User: The target is an SCP2 domain-containing protein from a Thorarchaeota archaeon.

Target sequence: MKRSLRSELDMAGRPQAGKYIEDKSAFVICSGQGIWMSREKVLAHLKEIAKRFDDPKIQKRFVGYNKTLQFVFPDINTSMYLKIGDGKVLAVGEGVVPSELQVTMDSTVFLGIMAKTESPMAAYSAGKLKTKGEVPDLLKLQKLLL

Starting minibinder sequence: SPSSDFLEAVFDILIIVQDQIRRRSLSSPRLDRALRKFKEAAENASDDEDEEEIERAAEELQRVIEENQ

All structures and binding outcomes here are computational estimates, not measurements.

If binder mutations P2A/I54F were the only difference from the starting sequence, would binding remain the same?

Advisor: No, it is predicted to fall sharply. Binder P2 sits in a loop with no steady target contact, and I54 in helix 3 only grazes target L139. The mutant cannot be placed reliably on the target. A bulky phenylalanine might disrupt packing between the helices, but neither mutation is tested alone.

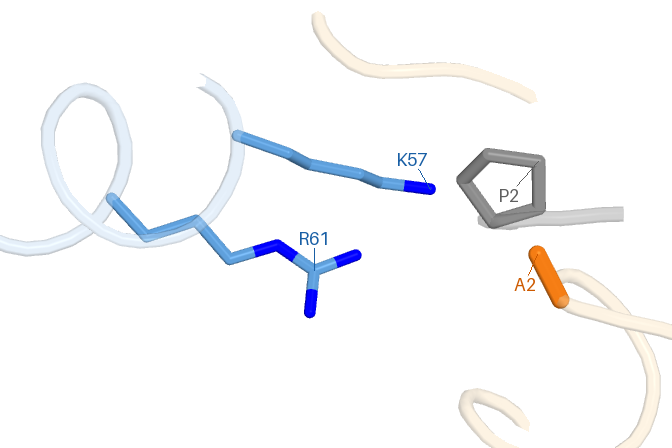
Binder P2A is shown with target K57 and R61, with the old side chain gray, the new one orange and target residues blue. In every panel, a dashed line is a polar contact in that particular model; only those that persist from model to model count as bonds in the text.

User: I only have budget for mutants that improve binding. Does I16L/D19L qualify?

Advisor: It doesn't; predicted binding goes far down. In binder helix 1, I16 rests against target M121 and Y124, and binder D19 hydrogen-bonds to that tyrosine. No dependable bound structure emerges for the mutant. Leucine removes the hydrogen-bonding group at 19 and changes the branching at 16, and either could matter.

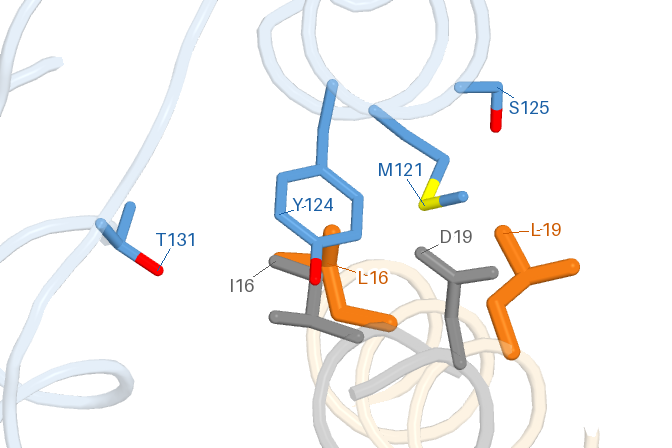
Binder I16L/D19L is shown with target M121, Y124, S125 and T131.

User: Assume E55R/L61A is introduced. Is binding predicted to drop?

Advisor: Yes, it is predicted to drop steeply. In binder helix 3, E55 forms salt bridges with target K140 and K143, while binder L61 contacts target V135. The mutant's placement is uncertain. Charge repulsion and lost hydrophobic bulk are both plausible causes.

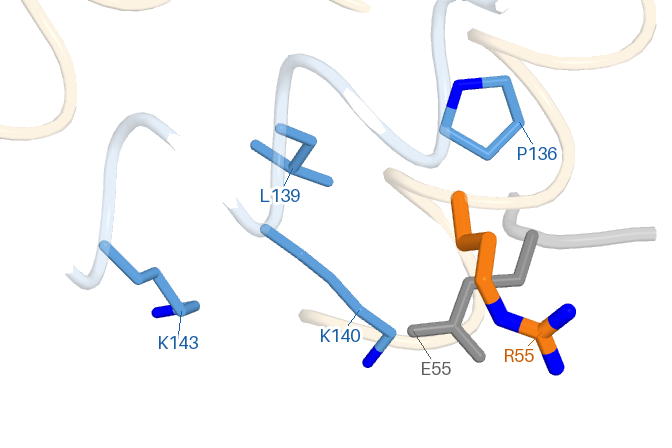
Binder E55R is shown with target P136, L139, K140 and K143.

User: Rank D12P against the parent sequence: which binds more strongly?

Advisor: The parent sequence is predicted to bind more strongly. Binder D12 touches target M121 and hydrogen-bonds to target Q142, whereas proline meets target P120. Some contacts appear elsewhere, but binder F6 and V10 lose target L139, and binder I16 loses target M121. Proline lacks a backbone amide hydrogen and probably distorts helix 1.

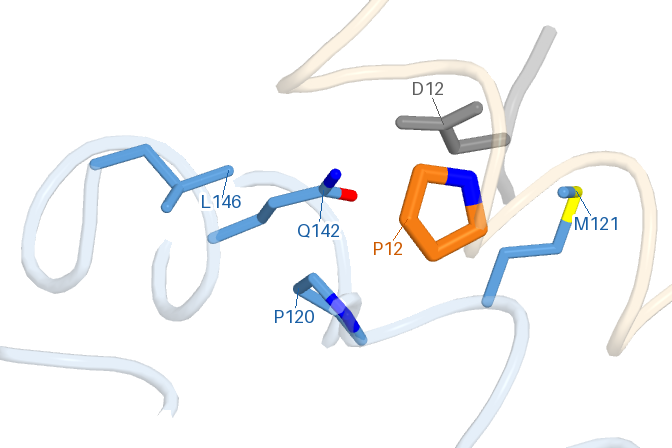
Binder D12P is shown with target P120, M121, Q142 and L146.

User: What's E51A likely to do to binding?

Advisor: It is expected to diminish it. Binder E51 in helix 3 forms a salt bridge with target R61, which alanine hardly reaches, and binder F6 also loses target L139. This suggests that negative charge is useful beside that arginine.

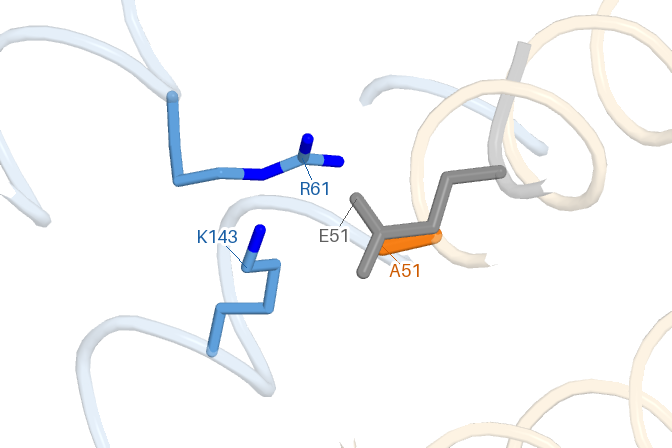
Binder E51A is shown with target R61 and K143.

User: Classify the effect of I13V/I15A on binding as increased, decreased or unchanged.

Advisor: Increased, by prediction, so this mutant becomes the parent sequence. In helix 1, binder V13 keeps the isoleucine's contacts with target L138 and Q142 but drops L139, and binder A15 still touches target M121. Binder A58 loses target P136. Smaller side chains may fit more easily, though the contacts neither explain the gain nor assign it to one mutation.

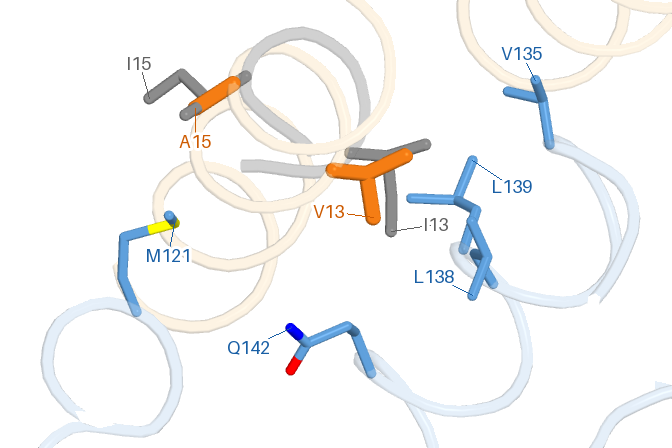
Binder I13V/I15A is shown with target M121, V135, L138, L139 and Q142.

User: If D12L were the only difference from this parent sequence, would binding remain the same?

Advisor: Yes, modelled binding stays about the same. Binder D12 now touches only target M121, while leucine also reaches target P120, Y124 and Q142. However, binder V13 loses target Q142 and binder I16 loses target M121, so leucine seems to take over its neighbours' contacts. D12 stays.

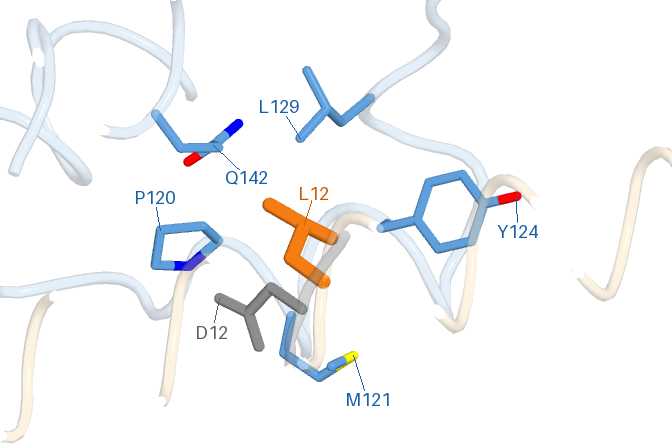
Binder D12L is shown with target P120, M121, Y124, L129 and Q142.

User: With my budget limited to improvements, does E55K qualify?

Advisor: It doesn't; predicted binding is flat, and E55 stays. Its salt bridge with target K140 gives way to two nearby positive charges, and binder E51 loses its bridge to target R61. Meanwhile, binder D12 regains its hydrogen bond to target Q142 and binder A58 returns to target P136, which may compensate.

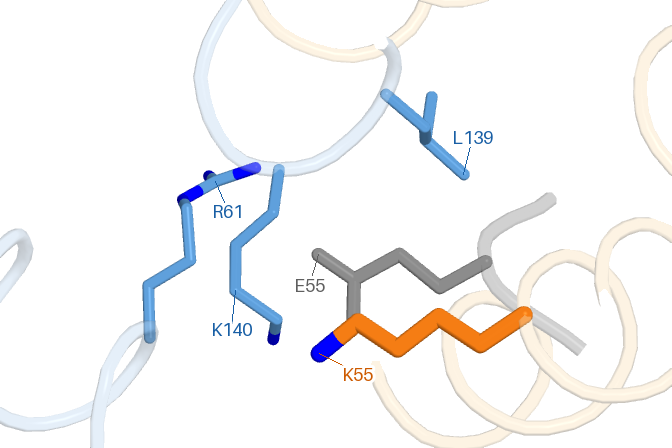
Binder E55K is shown with target R61, L139 and K140.

User: Assume D5L is introduced. Is binding predicted to drop?

Advisor: No, it is predicted to stay level. Binder D5 in helix 1 lies against target L146, which leucine only brushes. Binder A58 regains target P136, but the added hydrophobic side chain apparently finds little to cover. D5 stays.

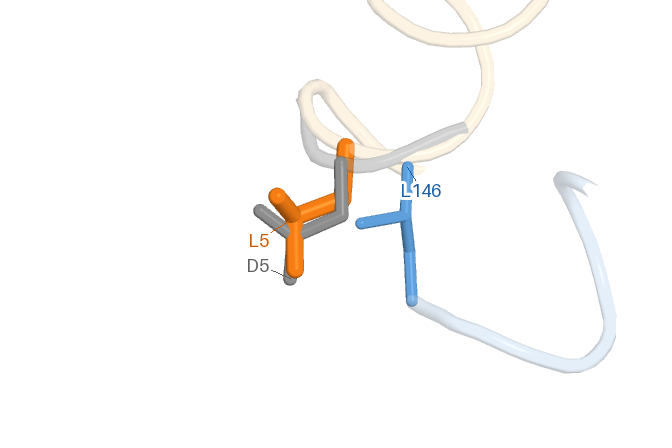
Binder D5L is shown with target L146.

User: Rank A9G against the parent sequence: which binds more strongly?

Advisor: The mutant is predicted to be stronger and becomes the parent sequence. Binder A9 in helix 1 sits against target Q142 and L146, which glycine scarcely touches. Elsewhere, binder F38 in helix 2 gains target L139, and binder A58 gains target P136. Removing the methyl group may let the binder settle better, outweighing glycine's usual cost in a helix.

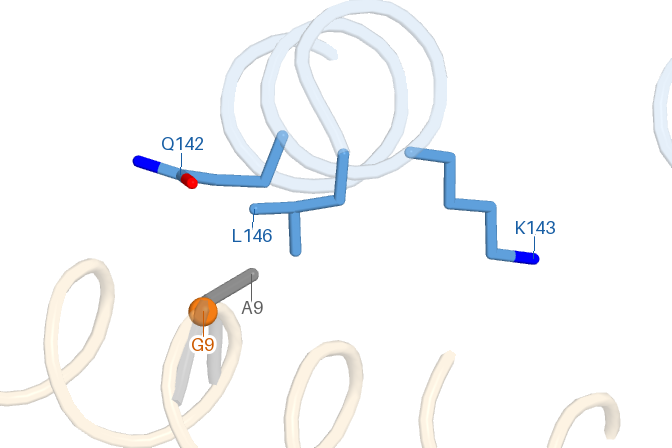
Binder A9G is shown with target Q142, K143 and L146.

User: What's E55D/Q62K likely to do to binding?

Advisor: It is predicted to weaken it. The shorter binder D55 bridges to target R61 in place of K140 and K143. Also in helix 3, binder K62 gains a salt bridge with target E134 but lacks the glutamine's hydrogen bond to the target V135 backbone. Binder Q20 loses its hydrogen bond to target T131 too. Either mutation could be responsible.

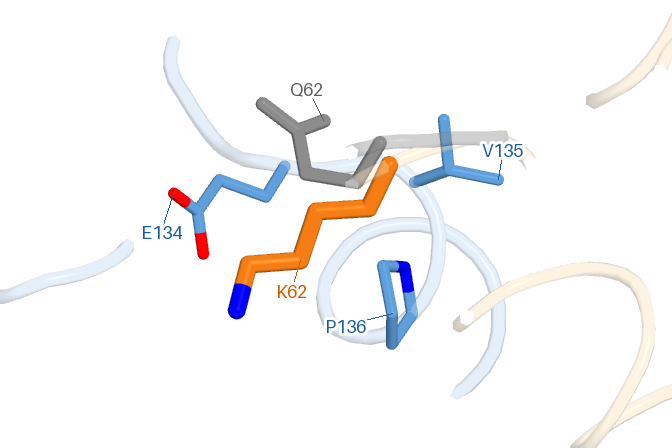
Binder Q62K is shown with target E134, V135 and P136.

User: Classify the effect of E52D on binding as increased, decreased or unchanged.

Advisor: Increased in the prediction, making this the parent sequence. Binder E52 in helix 3 has no steady target contact, whereas D52 forms a salt bridge with target R61. Binder E55 also gains a bridge to that arginine. Since the charge is unchanged, the benefit probably comes from where the shorter side chain holds it.

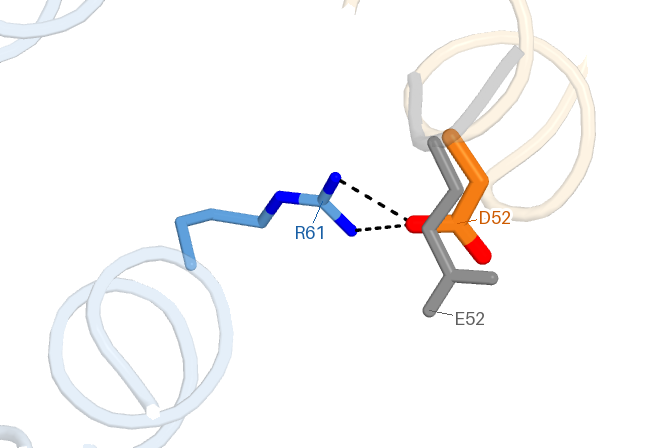
Binder E52D is shown with target R61.

User: If E66R were the only difference from the parent sequence, would binding remain the same?

Advisor: Yes, computed binding is about the same, so E66 stays. Near the end of binder helix 3, arginine replaces a like-charge pairing with target E134 by a salt bridge. That looks favorable, but water may screen these charges enough that neither pairing matters much.

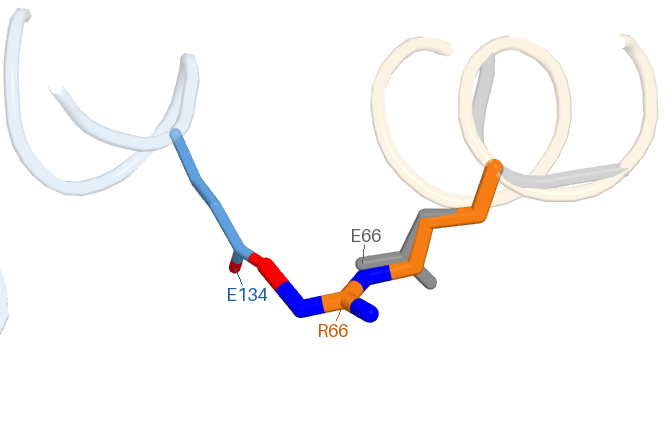
Binder E66R is shown with target E134.

User: I can only pay for improved binding. Does R24L qualify?

Advisor: It doesn't; predicted binding is flat. Neither arginine nor leucine at this position in binder helix 1 makes steady contact with the target, which probably explains the indifference. R24 stays.

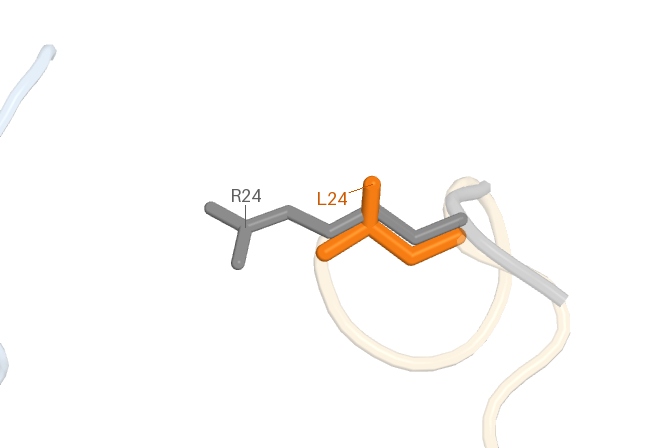
Binder R24L is shown with no target residue close enough to draw.

User: Assume E55D/Q62M is introduced. Is binding predicted to drop?

Advisor: Yes, a large drop is predicted. In the parent sequence, binder E55 bridges to target R61 and K140, while binder Q62 lies against target E134 and P136 and hydrogen-bonds to the target V135 backbone. The mutant has no reliable binding arrangement. Aspartate shortens the reach and methionine lacks glutamine's amide. As with E55D/Q62K, the two effects cannot be separated.

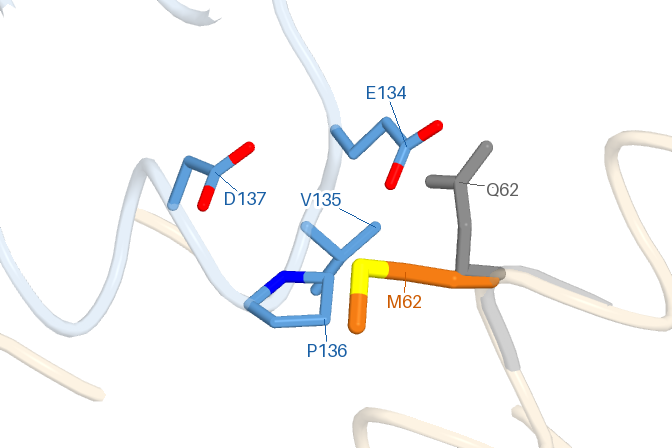
Binder Q62M is shown with target E134, V135, P136 and D137, with the mutant overlaid on the parent's pose.

User: Rank E55K against the current parent sequence: which binds more strongly?

Advisor: The parent sequence, by a wide predicted margin. Binder E55's bridges to target R61 and K140 give way to a lysine beside target K140. Binder E51 and D52 both lose contacts with target R61, and binder A15 loses target M121. The same mutation is neutral without A9G/E52D, so E55 seems to matter more once it belongs to an acidic cluster around that arginine.

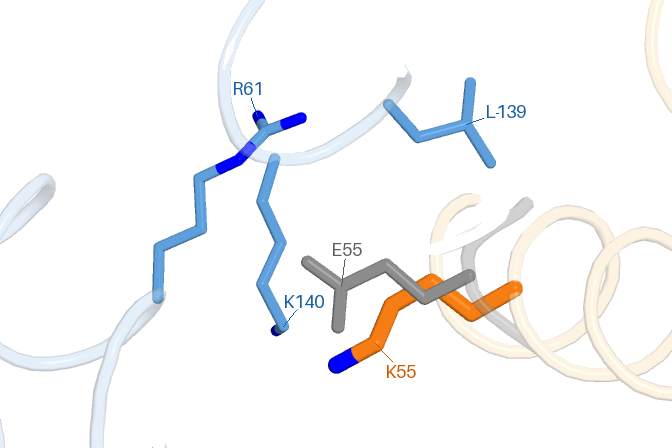
Binder E55K is shown with target R61, L139 and K140.

User: What's D48E likely to do to binding?

Advisor: Likely nothing, according to the prediction. Binder D48 in helix 3 forms a salt bridge with target K60, and glutamate keeps it. Either length seems to suit this flexible lysine, and D48 stays.

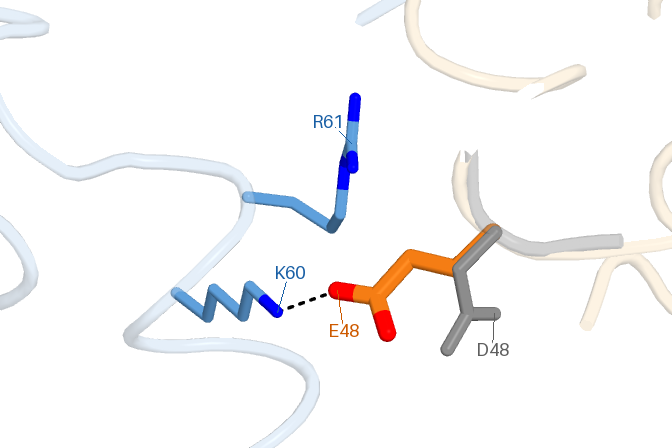
Binder D48E is shown with target K60 and R61.

User: Which design is best overall?

Advisor: The one carrying A9G/I13V/I15A/E52D, which has a confidently modelled interface and is predicted to bind far better than the start.

Final sequence: SPSSDFLEGVFDVLAIVQDQIRRRSLSSPRLDRALRKFKEAAENASDDEDEDEIERAAEELQRVIEENQ

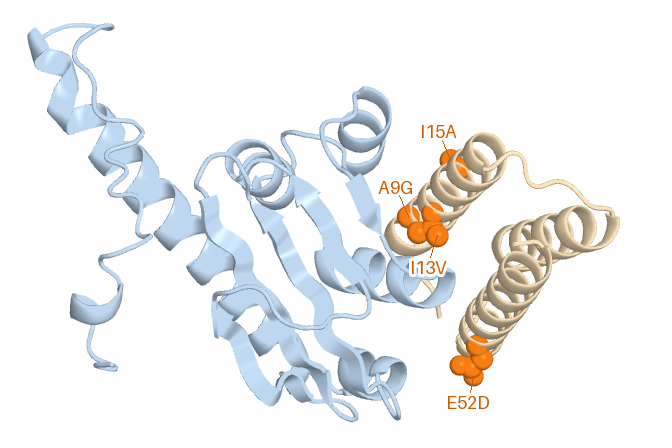
The whole final complex is shown with the target pale blue, the binder pale orange and side chains that differ from the start as orange spheres.

User: What does this target want from a binder?

Advisor: The predictions favor hydrophobic cover for target V135, P136, L138 and L139, supplied by binder V10, V13, V17, F38, A58 and L61. Binder F6 extends it to target L146, and binder I16 to target M121 and Y124. Small side chains suit parts of helix 1: glycine at 9, and valine at 13 together with alanine at 15.

They also favor acidic residues facing target K60, R61, K140 and K143: either acid at binder position 48, glutamate at 51 and 55, and aspartate at 52. Binder D19, Q20 and Q62 provide hydrogen bonds to target Y124, T131 and the V135 backbone respectively, though their individual value is untested.

The predictions argue against proline at binder position 12, removing the charge at 51, or reversing it at 55 once the acidic cluster is present. They also disfavor P2A/I54F, I16L/D19L, E55R/L61A and E55D paired with Q62K or Q62M. Extra contact alone, as with D12L or E66R, brings no predicted gain.